# Changes to a nanobody against an archaeal archease

The target was an archease domain-containing protein from Candidatus Altarchaeales, possibly a single domain of it.

Target sequence: MEKFKFIDHISDLQFVAYGKTLNELFENCACAMFEGMMSEINVEEKFECSGNLISENLTDLLHDFLNELLFIFETEHRVFKKFIVDIKKNGNYNLNFIAAGDKSENYIVDVGIKGITYHGLSVEKKEIRGENFWEANVLCDI

Starting nanobody (VHH): DVQLVESGGGLVQPGGSLRLSCAASESISRFNFMAWYRQGPGEQRELVAVIWNNGGTKYADSVKGRFTISRDNAKNMVYLLMSNLRPEDTAVYYCNRSLLGPWGQGTQVTVSS

In silico complex, binder last:
């Protein structure tokens, strides 16, 4: 199963991501977002950050997660390559993450993402041949 | 910089249990997460388990259901309870507050067949 694929879009950056678990799905969405911004994907792991997010539903959780990473990119000048995500539901969804990468100045950022939109944003559990997987559709405003 | 000392390793038979300990020189409540890693003979170091300061945990697929990470903030200790041990769990085990190092000496776990 591929991790993600980019979708041709007239004015924005769109991808569909996949995961066998929610954790993998969110990790793959984060990877797709940064790979969509850069022509070079061999980012070194020299700096790390971590955080926690809470949301009532998975689409809000994904929206907030990707925008948090964008905020860190914009304010701390970091690009990320490796993500470790843990999502648990106890009433609300609780997401813990660790992200590792490098200073953005060491890389060429070709595409500026202004934010993650709610347009077409989805997180769905799907089943093929009795096996479950997760799929997300994401539109990044550029 | 914080000092982390791993202990509790040893020789154990398949199916056995061990509890590894990680003693910190500073309050571990200040760290966003703590983790256990391992490196087997001729292998790269791999993540085994993570515990976040809010109590969330994550495990490598190879140890899920057999290992439990925990922490005791009052004692500045992180633990890895390993049960149903297998020969492939043989490795030097390291704890860390970072994915990137630096690494301590670790504690050797040997599961003899």
């Amino acid at each position: 199963m591929e991790k993600f694929k980019f979708i041709d879009h007239i004015s924005d950056l769109q991808f569909v991501a996949y995961g066998k678990t929610l954790n993998e799905l969110f990790e793959n969405c984060a990877c797709a977002m940064f790979e969509g911004m850069m022509s070079e994907i061999n980012v070194e792991e020299k700096f790390e950050c971590s955080g926690n997010l809470i949301s009532e539903n998975l689409t809000d959780l994904l929206h907030d997660f990707l925008n948090e990473l964008l905020f860190i990119f914009e304010t701390e000048h970091r690009v990320f390559k490796k993500f470790i995500v843990d999502i648990k539901k106890n009433g609300n969804y609780n997401l813990n993450f660790i992200a590792a990468g490098d200073k953005s100045e060491n890389y060429i950022v070709d595409v500026g993402i202004k934010g993650i939109t709610y347009h077409g944003l989805s997180v769905e559990k799907k089943e093929i041949r009795g096996e479950n997987f997760w799929e997300a559709n994401v539109l990044c405003d550029i | 910089d914080v000092q982390l000392v791993e202990s509790g390793g040893g020789l154990v038979q398949p199916g056995g249990s061990l509890r590894l300990s990680c003693a910190a020189s500073e309050s571990i409540s200040r760290f966003n997460f703590m983790a256990w890693y391992r490196q087997g003979p001729g292998e790269q170091r791999e993540l085994v388990a993570v515990i976040w300061n809010n109590g969330g945990t994550k495990y490598a697929d190879s140890v899920k259901g057999r290992f439990t990470i925990s922490r005791d903030n009052a004692k500045n200790m992180v633990y890895l309870l390993m049960s149903n041990l297998r020969p492939e769990d043989t490795a030097v085990y390291y704890c860390n507050r970072s994915l990137l190092g630096p690494w301590g000496q670790g504690t050797q776990v040997t599961v003899s067949s």

The site lay mainly on the target's β-strands, where hydrophobic I84 and I98 sat among charged and polar residues such as E48, D86, K88 and N96, with loop residues E45, K46 and F47 alongside. Numbering runs sequentially along each chain rather than by an antibody scheme. All structures and binding outcomes here were computed, not measured. Each variant was made from, and compared with, the working design, the best so far.

## K58S

The binder's K58, in CDR2, formed a salt bridge with target E27, packed against I84 and D86, and hydrogen-bonded to the V85 backbone. Serine here was predicted to weaken binding. It made only a hydrogen bond to D86, and was probably too short to cover the same surface.

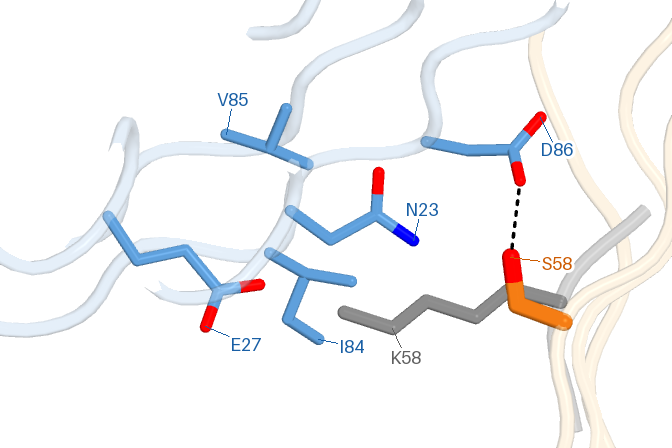
K58S near target E27, I84, V85 and D86, with the old side chain gray, the new one orange and target residues blue. Each close-up shows one of several predicted models, with close polar atoms joined by dashes; a bond that most other predictions lack is treated as absent in the text.

## F33S

In CDR1, the binder's F33 rested against target S50 and I98. With serine, the modelled interaction got weaker. The position retained only I98, and new contacts from binder N32, W52 and L100 apparently could not replace the ring.

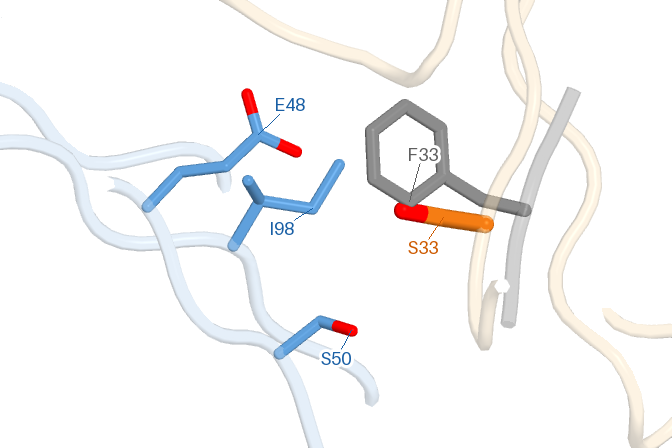
F33S beside target E48, S50 and I98.

## S98D

The binder's S98, in CDR3, hydrogen-bonded to target E48. Aspartate was predicted to diminish binding sharply, and no reliable complex emerged. Placing one carboxylate beside another probably turned an attraction into a repulsion.

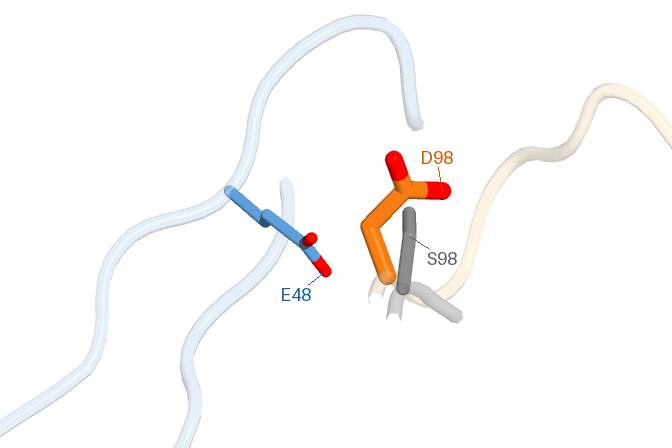
S98D next to target E48.

## S98I/L100I

This variant replaced both that serine and the binder's L100, which lay along target E45, K46 and F47. The modelled interaction became much weaker, with no dependable pose. Isoleucine lacks serine's hydroxyl and branches closer to the backbone than leucine, so either change could have been responsible.

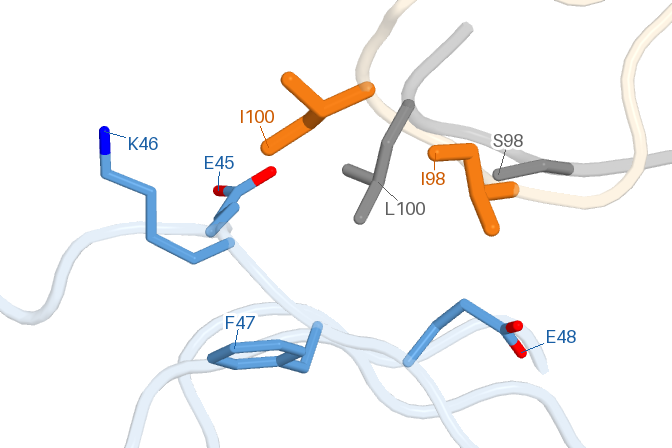
S98I/L100I with target E45, K46, F47 and E48.

## V50Y/W52H

In CDR2, binder V50 only grazed target I98, whereas W52 spread across I84, D86, N96, F97 and I98. The pair of changes was predicted to weaken binding greatly, leaving the arrangement uncertain. Histidine may have covered too little surface, or tyrosine may have crowded the interface.

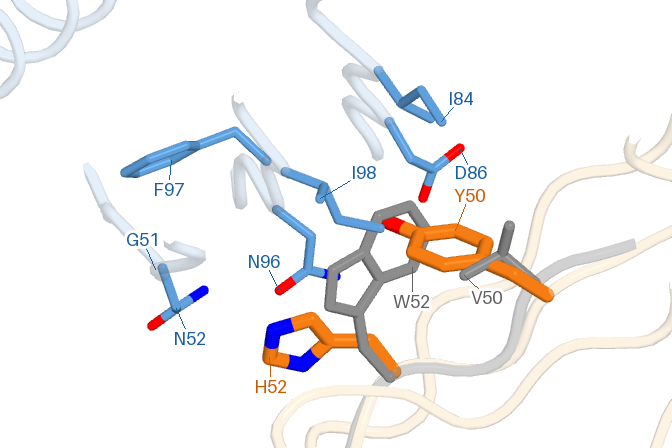
V50Y/W52H laid onto the earlier design's pose, near target I84, D86, N96, F97 and I98.

## L100R

Arginine replaced the binder leucine lining target E45, K46 and F47. This was predicted to diminish binding. R100 touched E45 and hydrogen-bonded to its backbone, while binder L99 gained contact with E48. The lost packing against K46 and F47 probably mattered more.

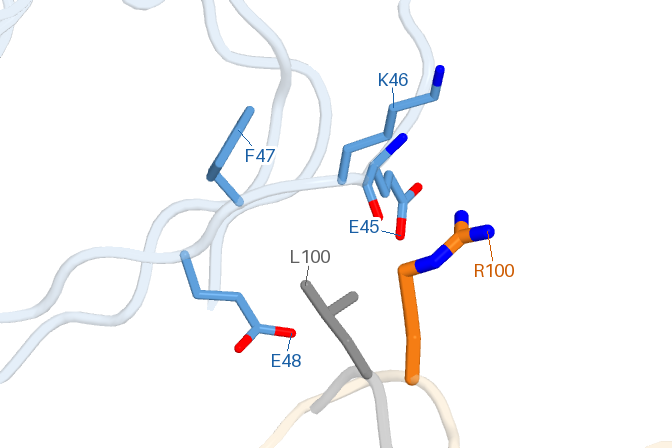
L100R alongside target E45, K46, F47 and E48.

## F33L/T57N

The binder's F33 covered target S50 and I98, and its T57 made a backbone hydrogen bond with target K88. Changing both made the modelled interaction far weaker, and no trustworthy pose remained. Loss of the ring was a plausible cause, though this variant could not separate the two effects.

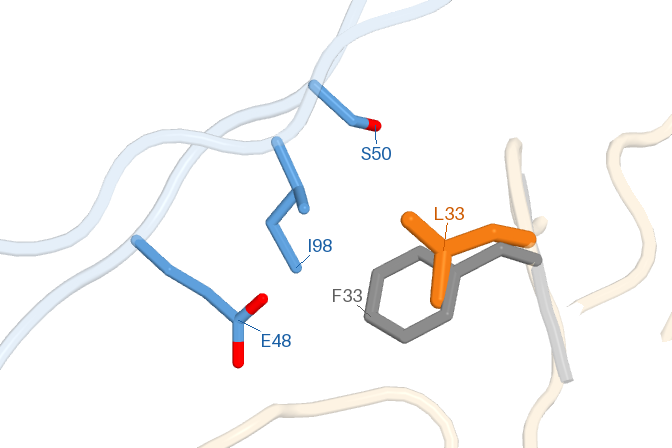
F33L beside target E48, S50 and I98.

## W52Y/K58L

Both binder residues, W52 and K58, touched target I84 and D86, with W52 extending to N96, F97 and I98 and K58 to E27 and V85. Together, the changes were predicted to diminish binding severely. Without a credible pose, it was unclear whether the smaller ring or the missing lysine was the cause.

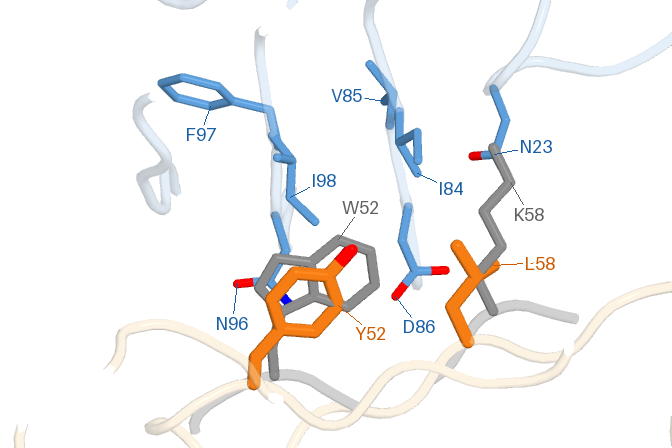
W52Y/K58L among target I84, V85, D86, N96, F97 and I98.

## N54D/L100E

Binder N54, in CDR2, hydrogen-bonded to target N96, while L100 lay against the E45–F47 loop. Making both acidic was predicted to weaken binding. D54 kept the N96 bond and gained a salt bridge and backbone hydrogen bond with K88, but sat close to negatively charged D86. E100 paired with target R78 and retained only F47 from the loop.

Elsewhere, binder T57 and K58 lost hydrogen bonds and W52 left F97, while Y37, V50 and L99 gained contacts. Repulsion and lost packing may have outweighed the new salt bridges.

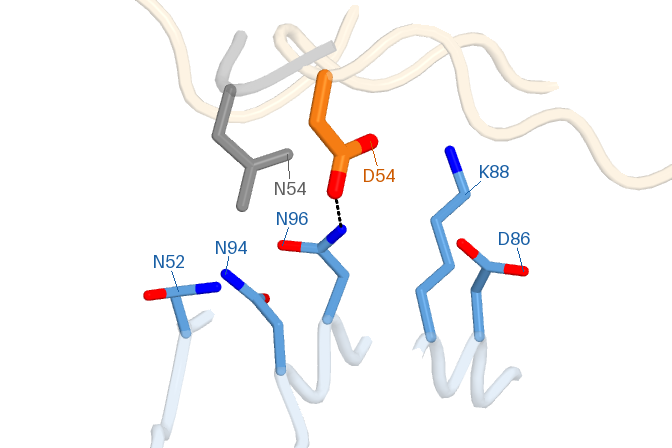
N54D near target D86, K88, N94 and N96.

## K58L

Leucine alone replaced the binder lysine that reached target E27, I84, V85 and D86. The change was predicted to strengthen binding, and it entered the working design.

L58 merely brushed N23, I84, V85 and D86, and binder W52 lost its contact with F97, so the contacts did not explain the gain. Perhaps leucine shielded nonpolar surface that serine could not, without the cost of partly burying a charge. The result also pointed to W52Y as the likely liability in W52Y/K58L.

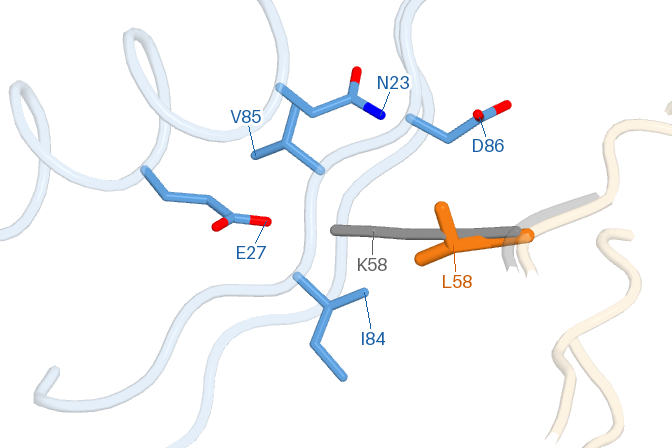
K58L near target N23, E27, I84, V85 and D86.

## W52R

The binder's W52 now lay on target D86, N96 and I98. With arginine, the modelled interaction grew far weaker and the complex could not be placed reliably. Although arginine could in principle pair with D86, the site seemed to need tryptophan's broad, rigid face, consistent with the histidine and tyrosine variants.

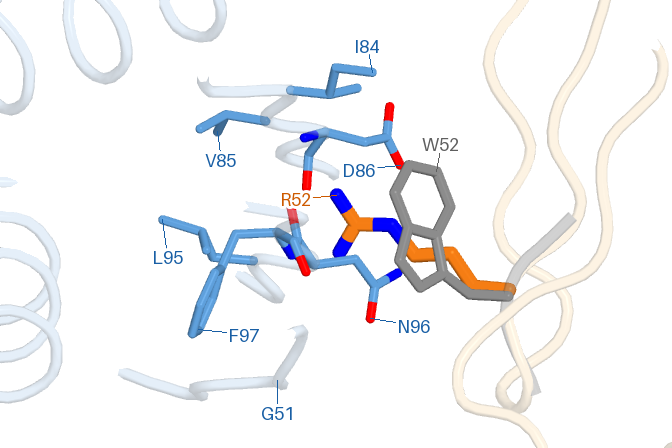
W52R laid onto the earlier design's pose, near target I84, D86, N96 and F97.

## L100K

Lysine took the place of binder L100 against target E45, K46 and F47. It was predicted to weaken binding. K100 touched only E45, although binder W52 regained F97 and hydrogen-bonded to its backbone. As with arginine, a flexible charged chain seemed a poor substitute for leucine's packing.

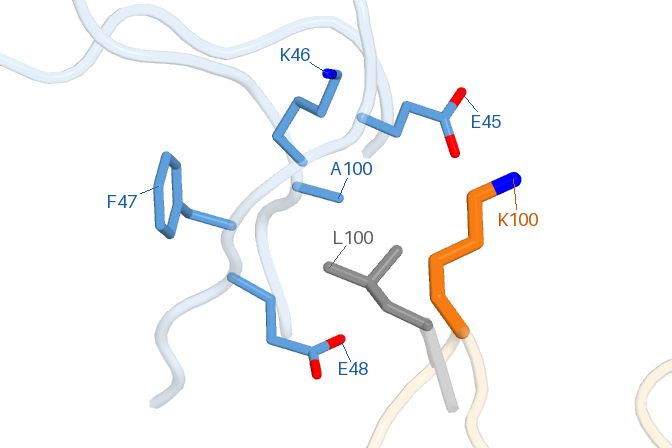
L100K alongside target E45, K46, F47 and E48.

## F33L

This time leucine replaced the binder's ring over target S50 and I98 with T57 left intact. A large loss of binding was predicted, with no convincing pose, so F33L could by itself account for the F33L/T57N result. Hydrophobicity alone seemed insufficient, though the contacts did not reveal why leucine fared worse than serine had.

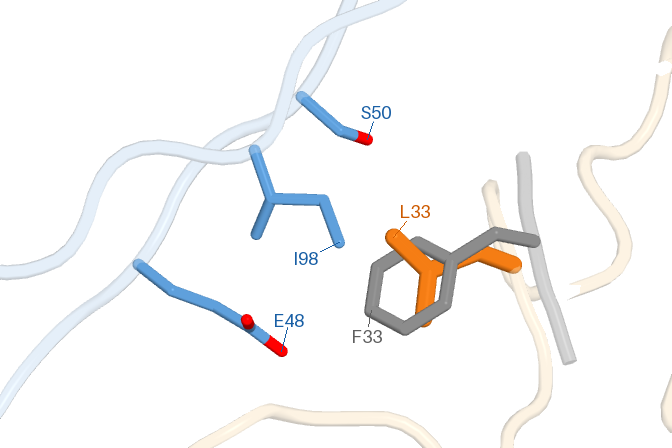
F33L with target E48, S50 and I98.

## L100P

Proline was substituted for binder L100 at the target's E45–F47 loop. The modelled interaction weakened drastically, leaving the pose unresolved. Proline shortens the side chain and restricts the backbone, which may have disturbed the neighbouring hydrogen bonds from binder S98 and L99 to target E48.

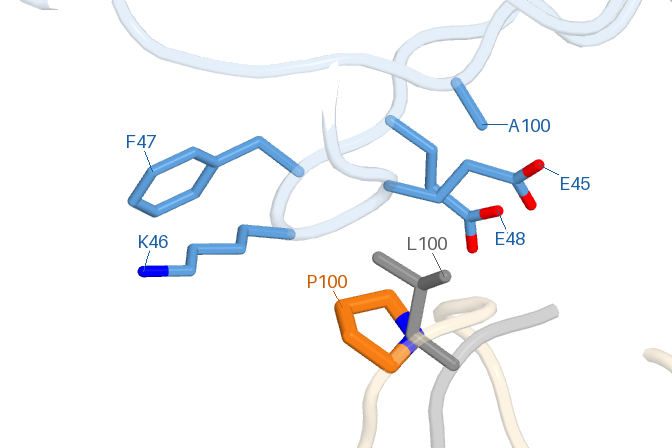
L100P beside target E45, K46, F47 and E48.

## L99Y/L100W

Binder L99 packed against target I84 and I98 and made a backbone hydrogen bond with E48, while L100 covered the adjoining loop. Two aromatic replacements were predicted to diminish binding greatly, and gave no reliable complex. One or both rings may have been too bulky.

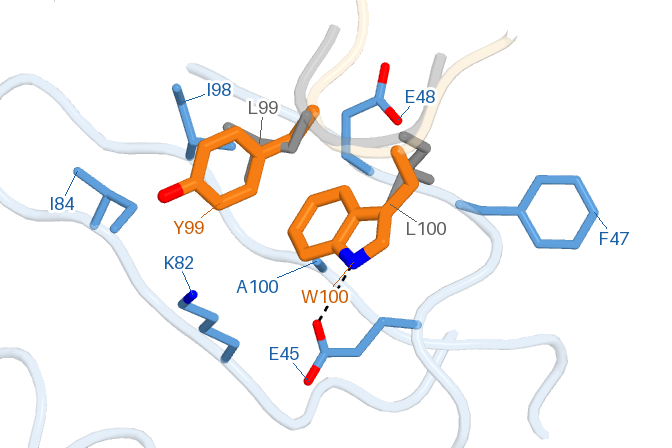
L99Y/L100W among target F47, E48, K82, I84 and I98.

## F33Y

Tyrosine replaced binder F33, whose ring sat on target S50 and I98. This was predicted to boost binding and was carried forward. Y33 preserved both contacts and added a hydrogen bond to E48. Unlike serine or leucine, it kept the flat ring, and its hydroxyl probably suited the nearby carboxylate.

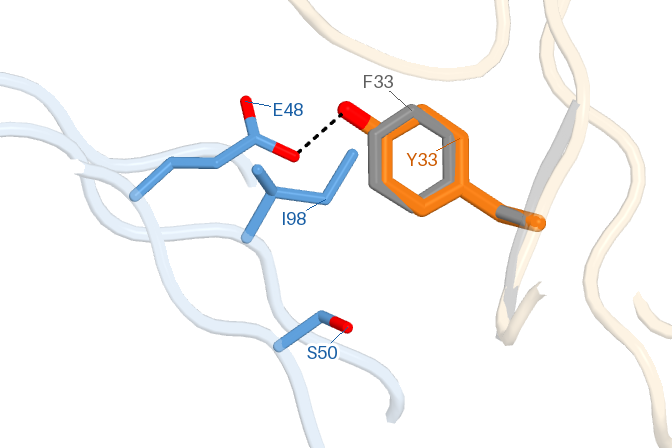
F33Y next to target E48, S50 and I98.

## N54G/G56D

In CDR2, binder N54 hydrogen-bonded to target N96, which G56 only skimmed. With both changed, the modelled interaction got stronger, and the pair joined the working design.

G54 made no lasting contact, but D56 packed against K88 and hydrogen-bonded to N94. Binder W52 gained a hydrogen bond to D86 and packing on F97, L100 reached E48, and N32 lost packing on S50. Glycine may have eased the loop's turn while aspartate complemented K88, but neither change was tested alone.

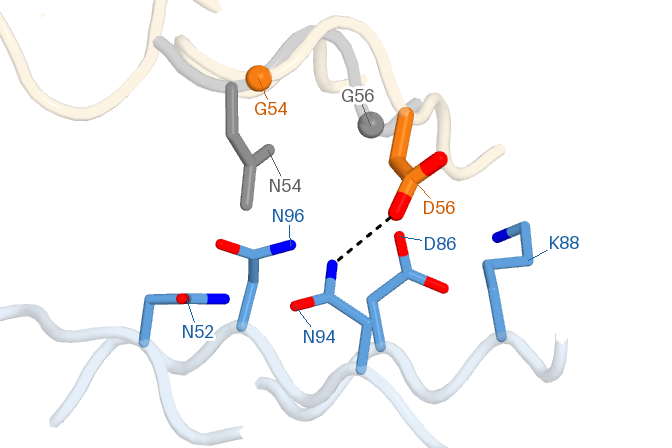
N54G/G56D near target D86, K88, N94 and N96.

## What the target wants from a binder

The best design overall combined F33Y, N54G, G56D and K58L. It was predicted to bind much more strongly than the starting nanobody, with a confidently modelled interface.

Final sequence: DVQLVESGGGLVQPGGSLRLSCAASESISRFNYMAWYRQGPGEQRELVAVIWNGGDTLYADSVKGRFTISRDNAKNMVYLLMSNLRPEDTAVYYCNRSLLGPWGQGTQVTVSS

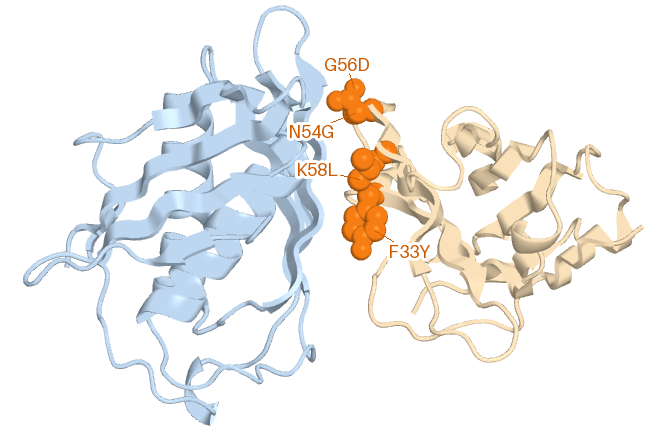
The whole final complex, with the target pale blue, the binder pale orange and side chains that differ from the start as orange spheres.

The predictions favored two aromatic binder residues against target I98: tryptophan at 52, spanning D86, N96 and F97, and tyrosine at 33, reaching E48 and S50. In CDR3, they favored keeping a small hydrogen-bond donor at 98 for target E48, along with leucines at 99 and 100 for the two isoleucines and the E45–F47 loop, respectively. In CDR2, they preferred leucine at 58 and the pairing of glycine at 54 with aspartate at 56, facing target K88 and N94.

They disfavored losing either aromatic anchor, serine at 58, an acid at 98, and charge or proline at 100. The bulky aromatic pair in CDR3 also fared poorly. Despite the site's many charges, well-fitted packing supported by hydrogen bonds appeared to count for more than salt bridges.